The binder covers a mostly helical surface of a helix-turn-helix transcriptional regulator from Bacillaceae, where nonpolar side chains lie among charged ones. All structures and binding outcomes described here come from computation, and none has been measured.

Target sequence: MVHYEPSSFHLIREIKRMMTEKEYYFLLRRKKKITHIEIAKHIGCSQSLISRYERGNSDMSKIKIEKYRSYIDQK

The starting binder is a nanobody (VHH): QVQLQESGGGLEQPGGSLRLSCATSGVTFDDYRIGWYRQAPGKQRELVATFFSGFRPKYADFVEGRFTISRDNAKNTVYLQMNGLRPEDTAVYYCHALEIDIERGTLDQYWGQGTQVTVSS

Residues are numbered sequentially along each chain, not by an antibody scheme. Each candidate carries one binder mutation, made on the best design so far and compared with it.

## Candidate 1: I102L

I102 lies in CDR3 and has no assignable contacts, because the starting design cannot be placed reliably on the target. With I102L, computed binding stays about level, and the mutation is not kept. The leucine is modelled against the target's K31 and K32, without evident benefit.

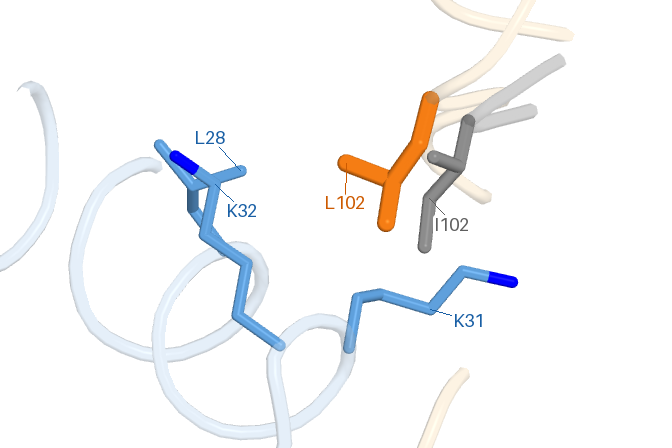
I102L is shown near target L28, K31 and K32, with the old side chain gray, the new one orange and target residues blue. Dashes in these pictures mark polar contacts in a single prediction; the description keeps to bonds found in a majority of the models.

## Candidate 2: E99P

E99P replaces a CDR3 glutamate whose partners are likewise undefined. The candidate scores below the starting design and is dropped. Its placement remains uncertain, so contacts offer no explanation, although proline removes a charge and may constrain the loop.

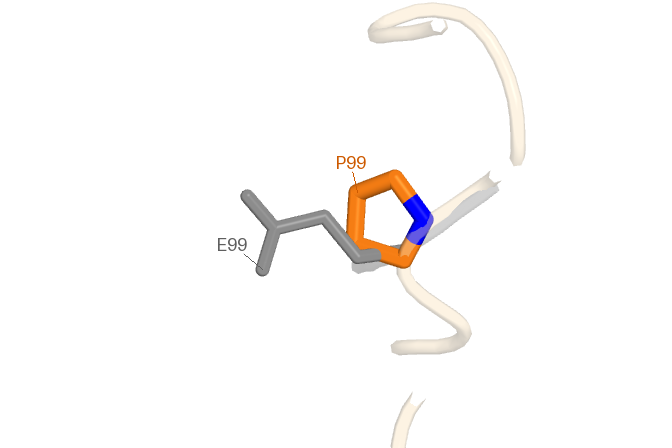
E99P is shown with no target residue close enough to be drawn.

## Candidate 3: R33Y

R33Y exchanges a CDR1 arginine, also without known contacts, for tyrosine. Predicted binding is stronger, and this becomes the best design so far. The binder now has a defined position, with Y33 resting against the target's M19 and E23 and hydrogen bonding to E23. Tyrosine probably suits this mixed site by pairing a nonpolar ring with a hydroxyl.

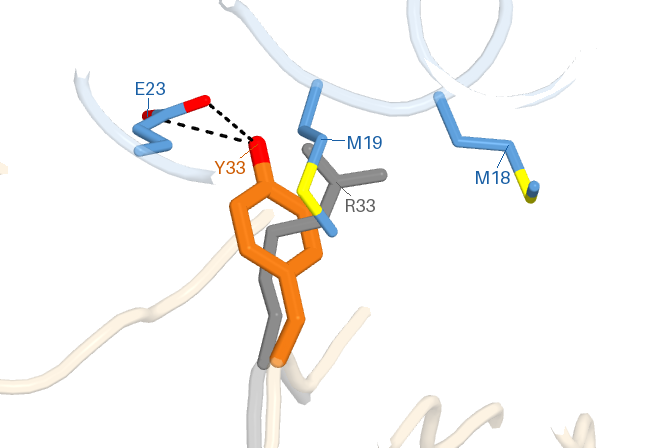
R33Y is shown with target M18, M19 and E23.

## Candidate 4: Y33W

Y33W enlarges the ring that contacts target M19 and hydrogen bonds to E23. Computed binding goes down, so tyrosine stays. The complex is no longer reliably modelled, suggesting that a bulkier ring without the hydroxyl cannot reproduce tyrosine's fit.

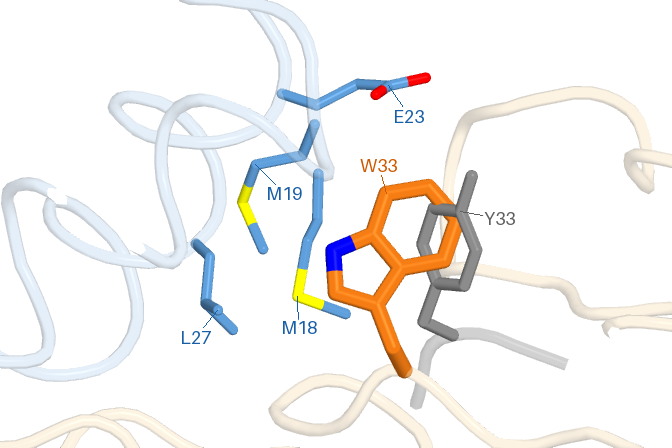
Y33W is shown beside target M18, M19, E23 and L27.

## Candidate 5: D108E

D108, in CDR3, touches and hydrogen bonds to the target's H3. Lengthening it with D108E leaves predicted binding essentially unchanged, and the mutation is set aside. E108 finds no consistent partner, and binder L98 loses target M19. The bond to H3 therefore appears dispensable.

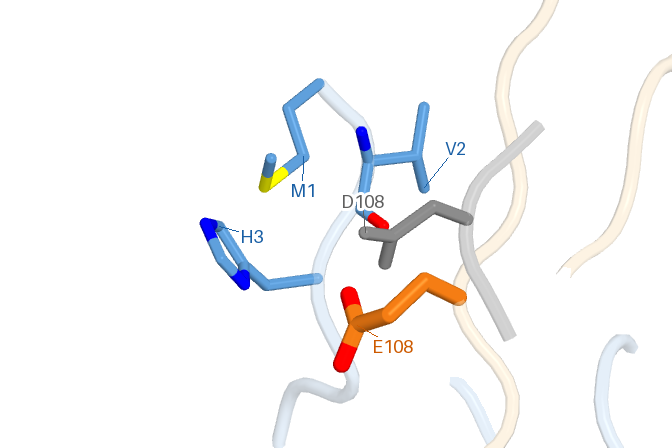
D108E is shown with target M1, V2 and H3.

## Candidate 6: L98I

L98I alters a CDR3 leucine that lies against the target's M18 and M19. The mutation is computed to be unfavorable and is discarded. No dependable binding position emerges. Isoleucine branches nearer the backbone, which may spoil the fit despite its similar size and chemistry.

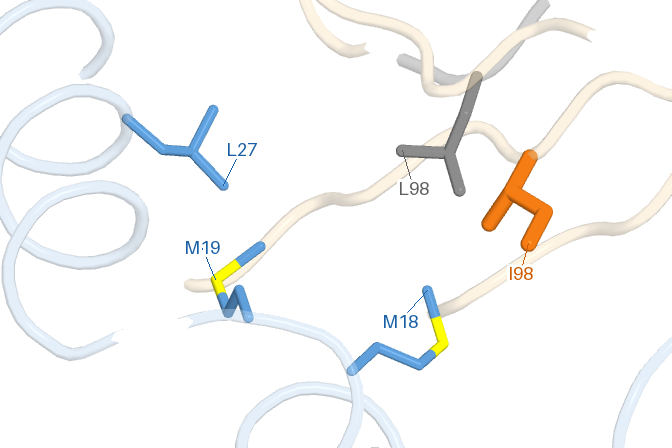
L98I is shown near target M18, M19 and L27.

## Candidate 7: Y32L

Y32, in CDR1, only grazes the target's L27. Y32L scores about even with the best design so far and is not retained. L32 makes no lasting contact, while binder D31 gains a salt bridge to target K31 and binder D30 loses its packing against target R30. Position 32 seems to contribute little directly.

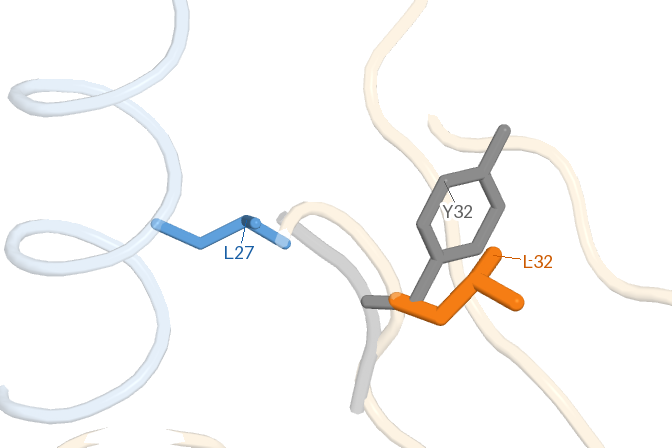
Y32L is shown with target L27.

## Candidate 8: F52I

F52I replaces a CDR2 ring that contacts the target's E23, F26 and L27. Computed binding hardly moves, and phenylalanine stays. I52 keeps F26 and L27 but not E23, and the binder shifts. Its framework residues Y37 and Q44 reach target L11 and H10, respectively, while L98 leaves target M18 and M19 and L107 leaves target I15. These gains and losses may cancel.

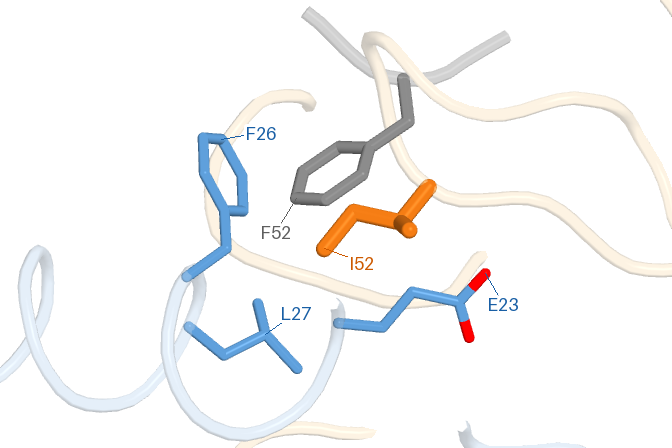
F52I is shown against target E23, F26 and L27.

## Candidate 9: F55N

F55, also in CDR2, rests on the target's K22, E23 and F26. With F55N, predicted binding is much weaker, and the candidate is rejected. The binder loses its defined placement. A small polar amide probably cannot cover target F26 and the hydrocarbon portions of K22 and E23 as the ring does.

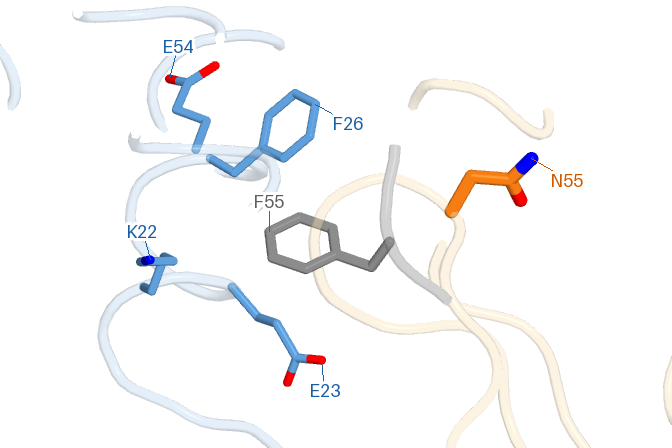
F55N, laid onto the earlier design's pose, is shown with target K22, E23, F26 and E54.

## Candidate 10: I100V

I100V shortens a CDR3 side chain nestled against the target's Y24, L27 and L28. It scores below the best design so far, so isoleucine remains. The variant cannot be positioned with confidence, which suggests that this hydrophobic patch needs the extra carbon to be filled.

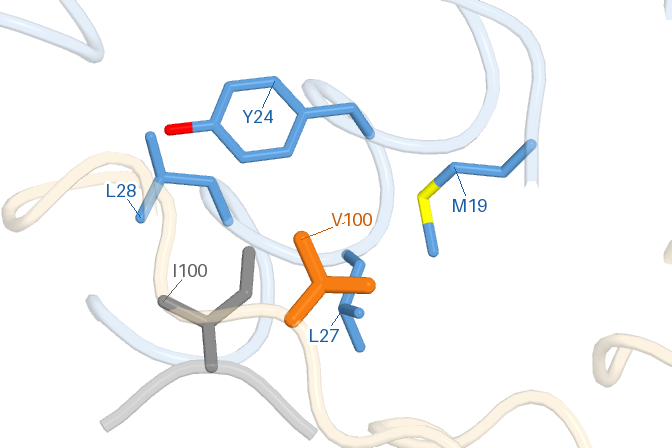
I100V, laid onto the earlier design's pose, is shown with target M19, Y24, L27 and L28.

## Candidate 11: F52L

F52L returns to the phenylalanine that touches target E23, F26 and L27. Computed binding goes up, making R33Y+F52L the best design so far. L52 keeps these partners as the binder shifts. Binder Y33 gains target L27, Y37 gains L11 and Q44 gains H10, while binder L98 loses M18 and M19 and L107 loses packing with I15. Leucine may allow a rearrangement like that with isoleucine while preserving the E23 contact that isoleucine gives up.

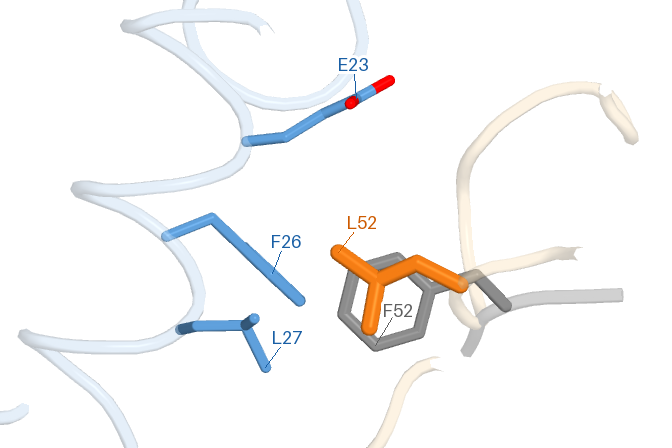
F52L is shown against target E23, F26 and L27.

## Candidate 12: D31I

Binder D31, in CDR1, forms a salt bridge with the target's R30, and D31I removes its charge. Predicted binding is weaker, and the aspartate is retained. I31 leans on target R30 and K31, and binder W111 picks up target E5. Nonpolar contact apparently does not make up for the lost charge pair at this basic patch.

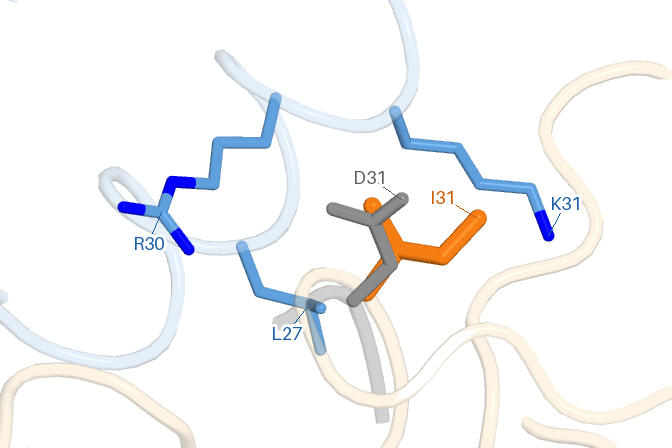
D31I is shown with target L27, R30 and K31.

## Candidate 13: D30E

D30E extends the neighboring CDR1 aspartate, which has a backbone hydrogen bond with target R30. The change is computed to be roughly neutral and is not adopted. E30 preserves the bond and adds packing against R30. A bond made through the backbone plausibly depends little on side-chain length.

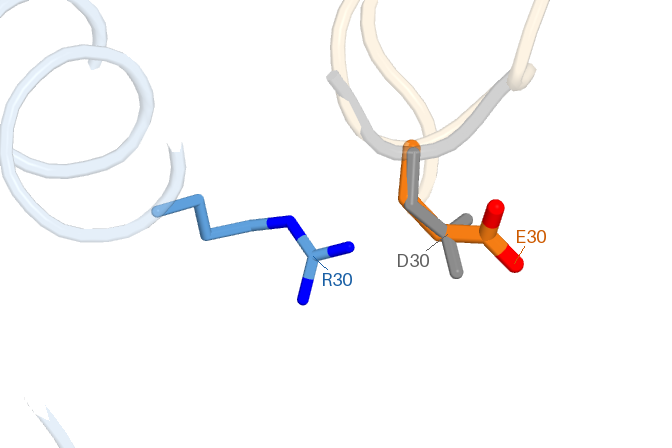
D30E is shown with target R30.

## Candidate 14: D31E

D31E lengthens the acid that pairs with target R30. Computed binding is much the same, so D31 stays. E31 touches target R30 and K31 and forms salt bridges with R30 and K33. Binder R45 pairs with target E5 and binder Y110 meets target V2, while binder D30 trades its backbone bond with R30 for contact with target F26. Together with D31I, this suggests that negative charge matters more here than additional contacts.

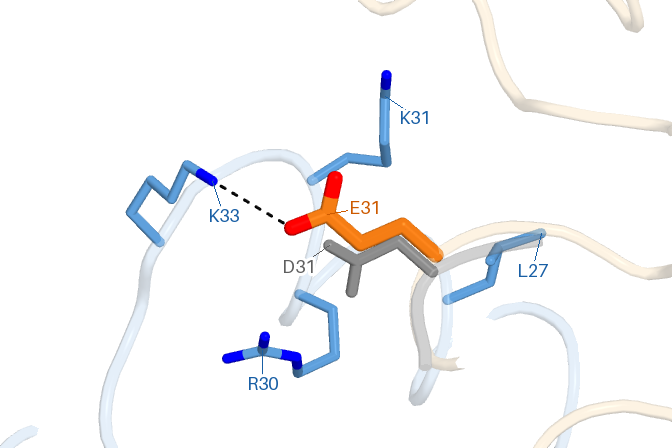
D31E is shown near target L27, R30, K31 and K33.

## Candidate 15: L52R

L52R puts arginine in place of the leucine lying on target E23, F26 and L27. The candidate scores far below the best design so far and is dropped. No reliable complex is obtained. Although E23 is acidic, a long, charged side chain probably fits poorly against F26 and L27, where phenylalanine, isoleucine and leucine are all accommodated.

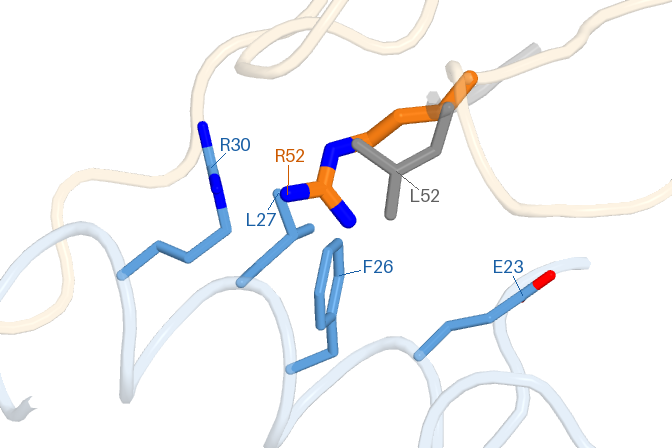
L52R is shown with target E23, F26, L27 and R30.

## Candidate 16: L107Y

L107, in CDR3, only brushes the target's I15 and M19. With L107Y, predicted binding is much stronger, and the mutation is kept. Y107 lies across target I12, K16 and M19, probably filling space that leucine leaves open. Binder Y33 gains target I15, Y37 hydrogen bonds to the backbone of target L11, and D30 meets target F26. The D30 backbone bond to target R30 is lost, as is the packing of Y33 on target E23 and of Q44 on target H10.

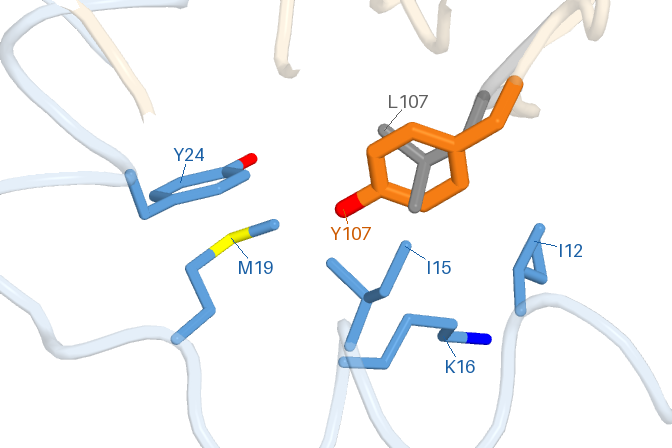
L107Y is shown with target I12, I15, K16, M19 and Y24.

## Final design

The best design overall is R33Y+F52L+L107Y. It scores far above the starting design, and its interface is predicted with confidence.

Its sequence is: QVQLQESGGGLEQPGGSLRLSCATSGVTFDDYYIGWYRQAPGKQRELVATFLSGFRPKYADFVEGRFTISRDNAKNTVYLQMNGLRPEDTAVYYCHALEIDIERGTYDQYWGQGTQVTVSS

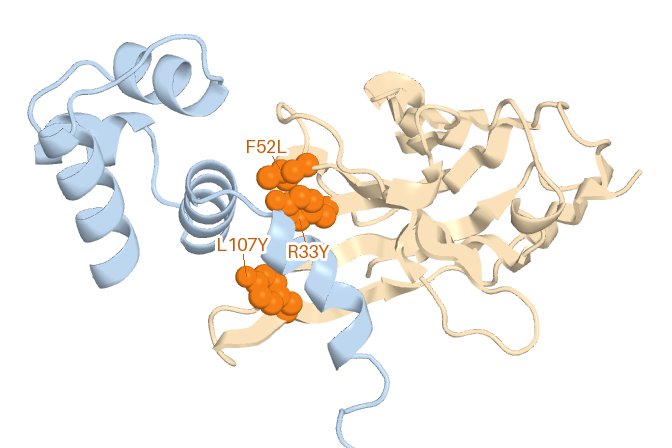
The whole final complex is shown with the target pale blue, the binder pale orange and the side chains that differ from the start as orange spheres.

## What the target wants

The predictions favor closely fitted nonpolar and aromatic side chains over the target's helical surface. Binder position 33 suits tyrosine, which covers target I15, M19 and L27 and hydrogen bonds to E23. Tyrosine at 107 spans target I12, K16 and M19. Leucine at 52 and phenylalanine at 55 share target E23 and F26, isoleucine at 100 meets Y24, L27 and L28, and leucine at 98 ends up against I12 and I15.

Beside these, the predictions favor an acid at binder position 31 to pair with target R30. The final model also has salt bridges from binder E99 to target K31 and from binder K58 to target E23, and framework contacts with target L11 and I15, although K58 and the framework are never mutated.

The changes to avoid, by these predictions, are arginine at 52, asparagine at 55, tryptophan at 33, proline at 99, loss of charge at 31, and even the modest reshaping of L98I or I100V. The substitutions tried at 30, 32, 102 and 108 make little computed difference.